# A nanobody at the paired prolines of a DapH/DapD/GlmU-related protein

Let me start with a proline. It sat in a surface loop, directly after another proline, where its rigid ring offered a partner a small nonpolar face and no hydrogen-bond donor. It belonged to our target, a DapH/DapD/GlmU-related protein from Micrococcaceae, and the sequence here may be just one domain of that protein.

Target: MYEKPIVIGSRAWLGTRVIVLPGAVLGNDVIVGSGSVVTKSLPPEGIYAGSPARLIRQRISLDSPVAER

Starting nanobody: QVQLQESGGGLVQAGGSLKLSCTASGLPSNFLAMGWFRQIARKKREFVASIWWSVGYTNYLDSVKGRFIISRDDAKNTLYLQMNSLKPEDTAVYYCAASLSAGRLQRASEVDYWGQGTQVTVSS

Folding the sequences together gives this model.
């Protein structure tokens, strides 16, 4: 049985009872709310929740002229 | 030994198109992302586009969004950058990059492996 590995990035915060399906890549600095089901990869620096997990809020915007300082 | 080899650069008139290729060999099986940076003359390398290899998540520099399309062919271990509607300000040496981290691959400090670069010149 071969499946894509799950990759959890640096400084990820996962709440309780989060389910992550095979092949998902959770980017650096994500927050995943308790009880979420991660069915797809999660881009970095976001807050995600739900079943399926969806972006609730972007933590840092790279499009902003006021980069985190 | 890791090698990233770019090709497809050249001279093109403004409004034209080019497609860059980067063939990878020797990359660790756990690499996560590849992308393109560019360097204008004596400036720092600037992020252009990135893609998480297996997942397909992409990021673009705002000034190229809608004009450049990053893609990959896993069977050929090749990364592409389709550059459309080229402008003189796109003139630069374009570098292929690869990363082992799960970041967006938008800073040069996130790059683990660099290619040698290919020149793109856009004339007016």
């Amino acid at each position: 049985m071969y499946e894509k590995p799950i990759v959890i990035g640096s400084r990820a915060w996962l709440g309780t009872r989060v389910i992550v399906l095979p092949g998902a890549v959770l980017g650096n600095d994500v927050i995943v709310g308790s009880g979420s089901v991660v069915t797809k990869s999660l881009p970095p620096e976001g807050i995600y929740a739900g079943s399926p997990a969806r972006l609730i809020r972007q933590r840092i915007s790279l499009d902003s002229p006021v980069a985190e300082r | 030994q890791v090698q990233l080899q770019e090709s497809g650069g050249g001279l093109v008139q403004a409004g034209g198109s080019l497609k860059l290729s980067c063939t990878a060999s020797g990359l660790p099986s756990n690499f996560l992302a590849m992308g393109w940076f560019r360097q204008i003359a004596r400036k720092k390398r600037e992020f252009v586009a990135s893609i998480w290899w297996s997942v397909g998540y992409t990021n673009y520099l705002d000034s190229v969004k809608g004009r450049f399309i990053i893609s990959r062919d896993d069977a050929k271990n090749t990364l592409y950058l389709q550059m459309n509607s080229l402008k003189p300000e796109d003139t630069a040496v374009y570098y292929c990059a690869a990363s082992l981290s799960a970041g967006r691959l938008q800073r040069a400090s996130e790059v683990d492996y660099w290619g040698q670069g290919t020149q793109v010149t856009v004339s007016s």

Every structure and binding effect here was a model's prediction, presumably a reasonable guess but never a measurement. Numbering runs sequentially along each chain, without an antibody scheme.

That proline was the target's P44. From the binder's CDR2, W52 lay against it and against target V25 and G27, while Y57 covered P43 and P44, and V55 met S41. In CDR1, binder L32 touched target V7. From CDR3, A102 rested on target G27 and made a backbone-to-backbone hydrogen bond with N28, while binder R104 leaned on P44 and formed a salt bridge with target E45.

Each variant was built on the best design so far, the incumbent, and compared with it.

## The loops around target N28, S41 and P44

With G103S, the binder was predicted to hold the target about as firmly. This CDR3 glycine only grazed target N28 and P44, and so did serine. A small side chain apparently fitted without adding anything, and the starting design stayed.

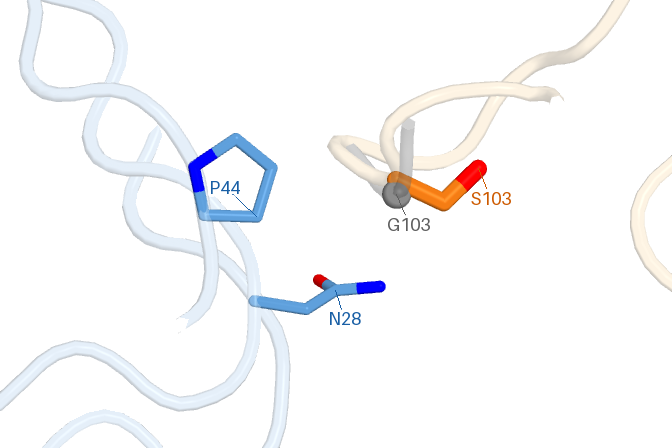
G103S beside target N28 and P44, with the old residue gray, the new one orange and the target's residues blue. The close-ups each come from a single predicted structure, whose polar contacts are dashed; the text counts only contacts that most of the models share.

Adding S54D and V55I, both in CDR2, was expected to make binding tighter. Neither serine nor aspartate at 54 kept a steady contact. Isoleucine at 55 retained valine's contact with target S41 and also reached P43. Its extra carbon against a proline ring was a plausible source of the gain, though the substitutions were never separated. Both entered the incumbent.

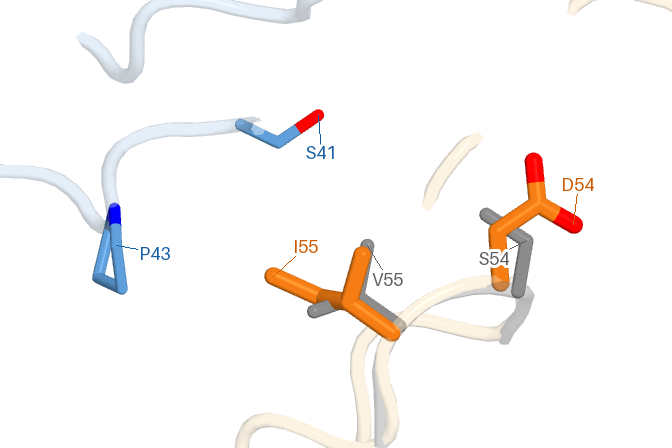
S54D and V55I near target S41 and P43, with the old binder laid onto the new pose.

The A102T variant was predicted to lose a great deal of affinity. Alanine had sat against target G27 while its backbone bonded to N28; with threonine, the model could not place the binder reliably. A glycine on the target lets a partner come very close, so I would infer that a larger side chain had too little room. Alanine stayed.

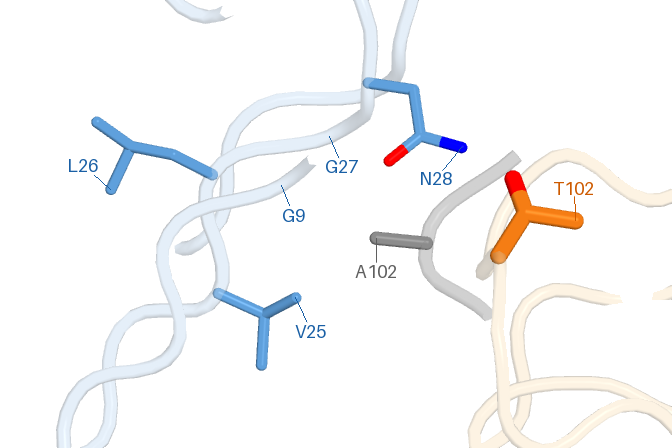
A102T laid onto the earlier design's pose, with target G9, V25, L26, G27 and N28.

The R107S variant was, by prediction, much the same binder as the incumbent. Neither residue at this CDR3 position had a lasting contact with the target, so the long, charged side chain seemed dispensable. The substitution was not kept.

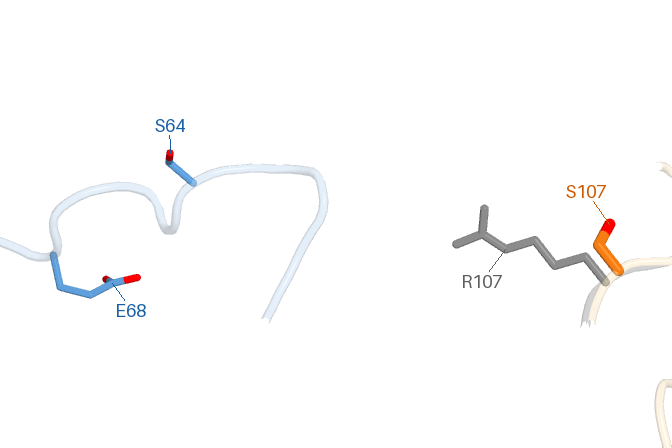
R107S with target S64 and E68.

With W52I and Y57R, the binder was modelled as holding the target far less firmly. In the incumbent, W52 spanned target V25, G27, P43 and P44, and Y57 covered both prolines. Without those rings, no dependable pose emerged. Aromatic faces stack well against proline, and a smaller isoleucine and a flexible, charged arginine were probably poor replacements, although I cannot divide the loss between them. Both rings stayed.

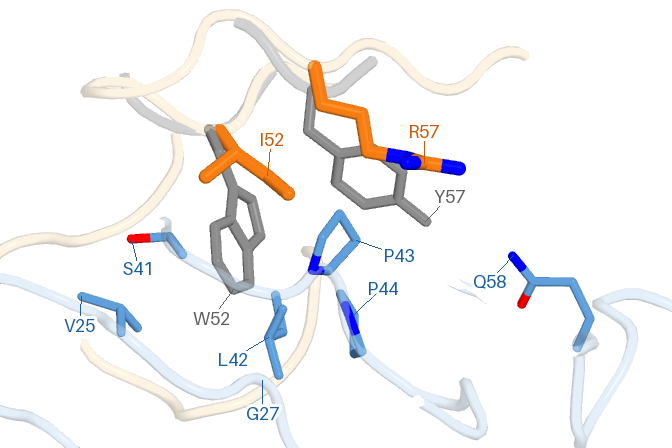
W52I and Y57R laid onto the earlier design's pose, with target V25, G27, S41, L42, P43, P44 and Q58.

Adding G103Q was expected to make binding much weaker. Glycine had just brushed target N28 and P44, and glutamine left the docking uncertain. Since serine had been tolerated, the likely trouble was size: a light contact need not mean spare room. Glycine remained.

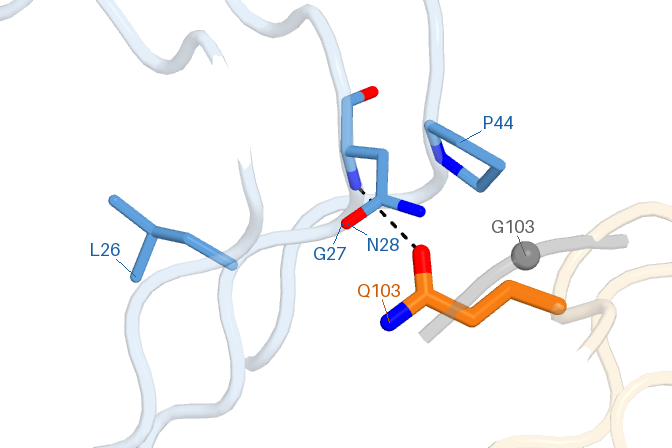
G103Q with target L26, G27, N28 and P44.

The variant combining Y57G and G103A was predicted to lose affinity heavily, and it had no trustworthy pose. Glycine at 57 removed the ring that had covered target P43 and P44, while alanine added a methyl beside N28 and P44. Given the result with serine at 103, I suspected the missing tyrosine, but this pair could not prove it. Neither substitution was kept.

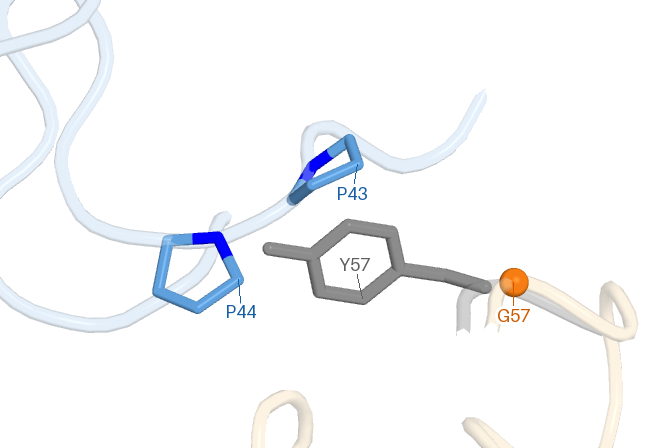
Y57G laid onto the earlier design's pose, with target P43 and P44.

The L32R and Y57E variant was a far weaker binder than the incumbent in the prediction. Binder L32 had by now settled against target V25, and Y57 still lay over P43 and P44. Both substitutions offered a charge to a nonpolar patch, which may explain why the model found no convincing placement. The incumbent stood.

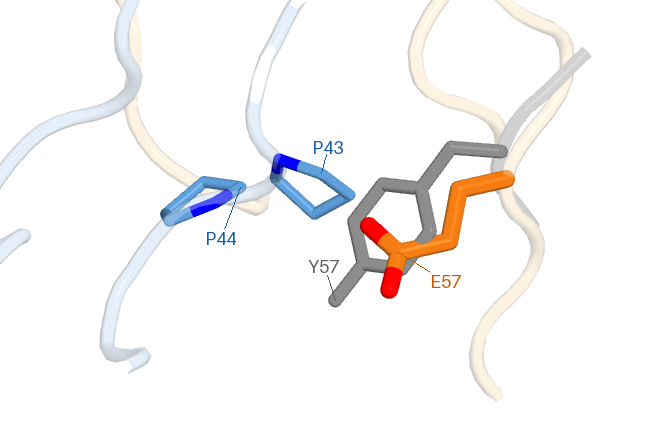
Y57E with target P43 and P44.

## CDR3 and the edge by target E45

With R104S and Q106R, the binder was predicted to hold the target more firmly. Binder R104 had pressed against target P44 and E45 and formed a salt bridge with the glutamate; serine only skimmed them. Meanwhile position 106, with no steady contact as glutamine, took over that salt bridge as arginine. Perhaps the charge was better placed there, or perhaps less bulk at 104 helped. The pair was carried forward together.

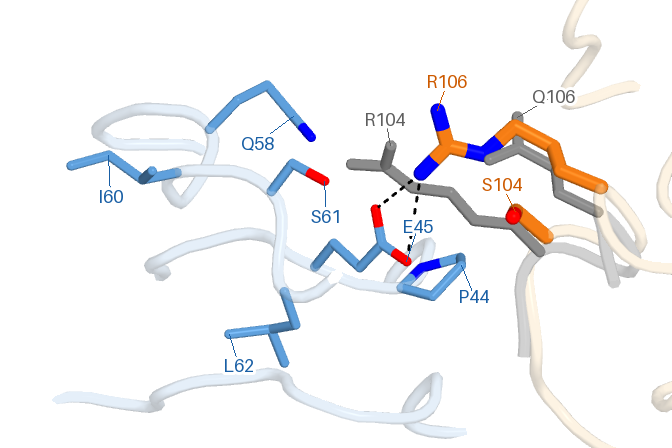
R104S and Q106R with target P44, E45, Q58, I60, S61 and L62.

Adding Y57S and S104G was expected to weaken binding sharply. Tyrosine had covered the target's two prolines, whereas S104 had only a glancing contact with P44 and E45, and the variant could not be docked with confidence. Losing the ring seemed the likelier cause, though glycine could also have loosened CDR3. Both substitutions were dropped.

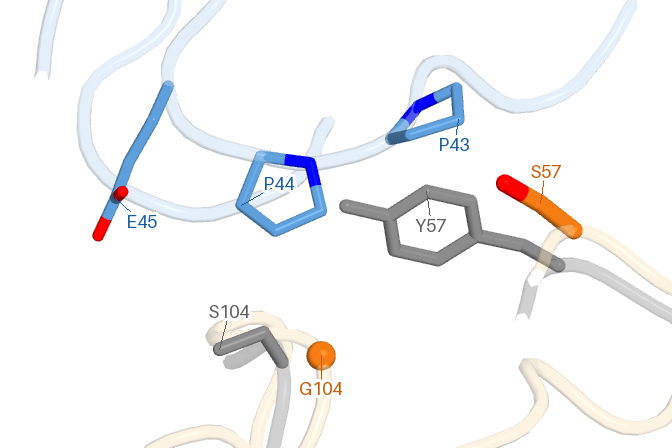
Y57S and S104G with target P43, P44 and E45.

The R107L variant was predicted to keep roughly the incumbent's affinity. The pose shifted, but leucine, like arginine, found no regular partner on the target. A nonpolar side chain presumably had little to offer with nothing to bury against, and arginine stayed.

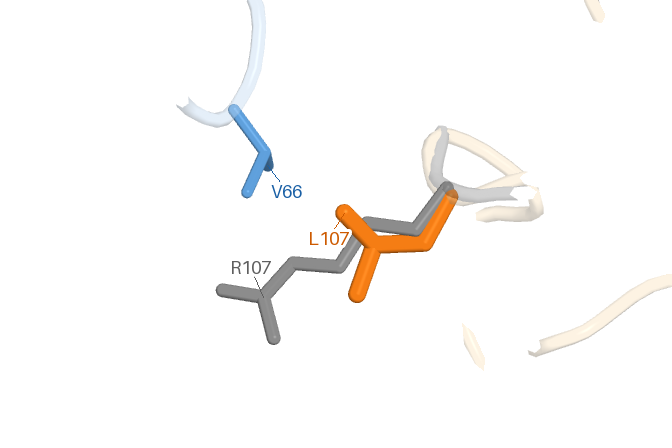
R107L and target V66, with the old binder laid onto the new pose.

The G103T variant was computed to be a weaker binder than the incumbent. Threonine grazed target N28 and P44 just as glycine had, so the contacts did not explain the loss. Still, serine had been neutral, threonine costly and glutamine very costly, which suggested a tight limit on size. Glycine was retained.

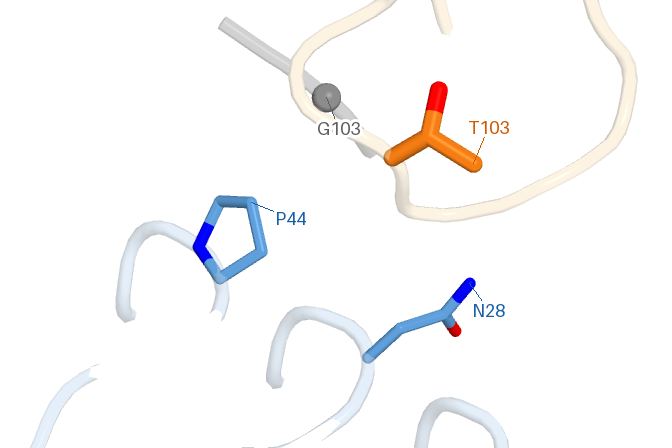
G103T beside target N28 and P44.

## The patch at target V25 and G27, and the helix at P65 and V66

With L32V, the binder was predicted to hold the target more firmly. Valine kept leucine's contact with target V25, and the differences appeared elsewhere. Binder W52 gained a contact with target S41, and binder D54 now hydrogen-bonded to that serine. Binder R106 gave up its salt bridge with E45 and lay against target V66. My reading was that a shorter CDR1 side chain let CDR2 seat more closely. This variant became the incumbent.

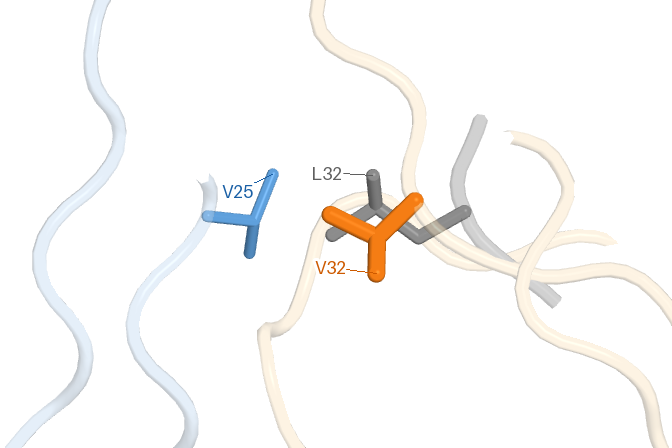
L32V beside target V25.

Adding A102H and R106M was expected to make binding far weaker. Histidine kept the contact with target G27 and the backbone bond to N28, and also reached V7 and V25. Methionine lost arginine's hold on target V66. The pose moved: binder V32 left V25, and W52 left S41 and L42, although binder R107 picked up a salt bridge with E45. Bulk at 102 may have levered the binder away from its other contacts, but the second substitution clouded that inference. Neither was kept.

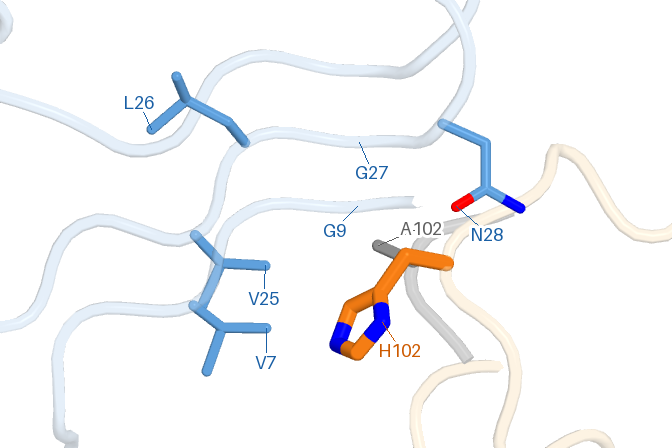
A102H with target V7, G9, V25, L26, G27 and N28.

The I55T and R106Y variant was predicted to lose much of its affinity, and its placement became unreliable. Isoleucine had lain against target S41 and P43, and arginine against V66. Threonine offered the proline less nonpolar surface, while tyrosine replaced a flexible, charged chain with a stiff ring. Either could have done the damage, and the incumbent stayed.

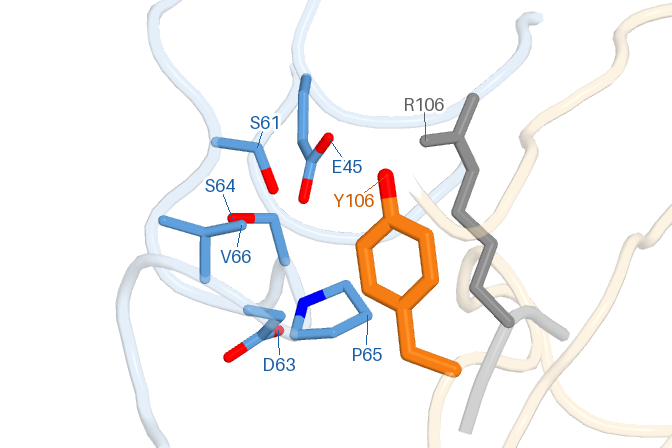
R106Y with target E45, S61, D63, S64, P65 and V66.

The A102M and R107M variant was modelled as a much weaker binder than the incumbent. Methionine at 102 kept the G27 contact and N28 backbone bond and extended to target V7, G9 and V25. At 107, arginine's faint touch on target P65 disappeared. Again the pose shifted, pulling binder V32 off V25 and W52 off S41 and L42, while binder R106 regained its salt bridge with E45. Because 107 had tolerated other substitutions, crowding at 102 seemed the better explanation. This pair was also set aside.

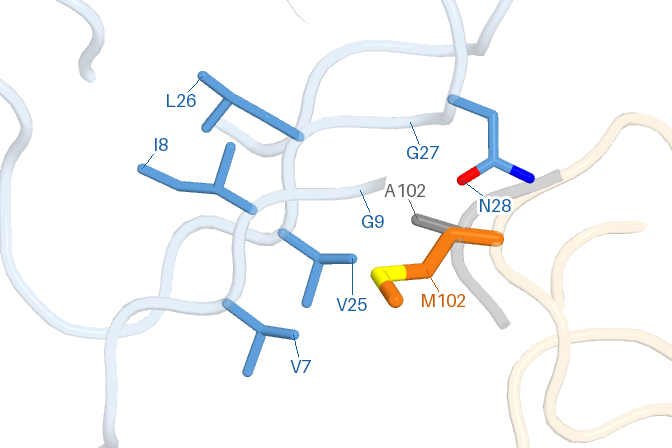
A102M with target V7, I8, G9, V25, L26, G27 and N28.

With R107S on this newer incumbent, the binder was predicted to hold the target about as firmly. Serine lost arginine's slight contact with target P65, which apparently had been worth little. The incumbent was unchanged.

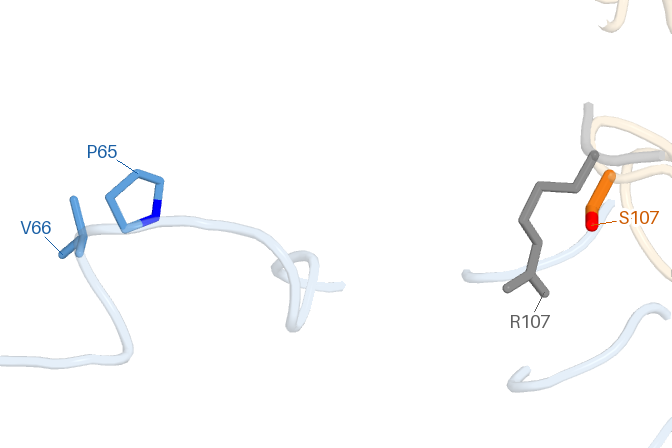
R107S with target P65 and V66.

## The whole interface

The best design carried L32V, S54D, V55I, R104S and Q106R. It was predicted to bind far better than the starting nanobody, with moderate confidence in the modelled interface.

Final nanobody: QVQLQESGGGLVQAGGSLKLSCTASGLPSNFVAMGWFRQIARKKREFVASIWWDIGYTNYLDSVKGRFIISRDDAKNTLYLQMNSLKPEDTAVYYCAASLSAGSLRRASEVDYWGQGTQVTVSS

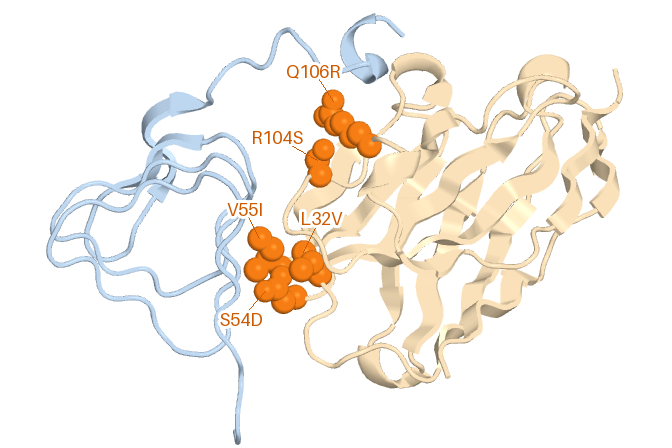
The final complex, with the target pale blue, the binder pale orange and side chains that differ from the start as orange spheres.

So what did this target want? The predictions favored aromatic cover for its prolines, with binder W52 reaching from target V25 and G27 across S41 to P44, and Y57 lying over P43 and P44. Every variant lacking that tyrosine fared badly, though each carried a second substitution. Around the rings, they favored a compact nonpolar valine at binder 32 against V25, isoleucine at 55 against P43, and aspartate at 54 to accept a hydrogen bond from S41.

In CDR3, they favored alanine at 102, close against target G27 with its backbone bonded to N28, and glycine or serine at 103. Serine at 104 and arginine at 106 helped as a pair, with the arginine ending up against target V66, while 107 seemed largely indifferent. A salt bridge to target E45 appeared optional, since the best design lacked it and two much poorer ones had it. What the predictions argued against was stripping the aromatic rings, putting charges on the nonpolar patch, or adding bulk at 102 and 103, even when that bulk touched more of the target.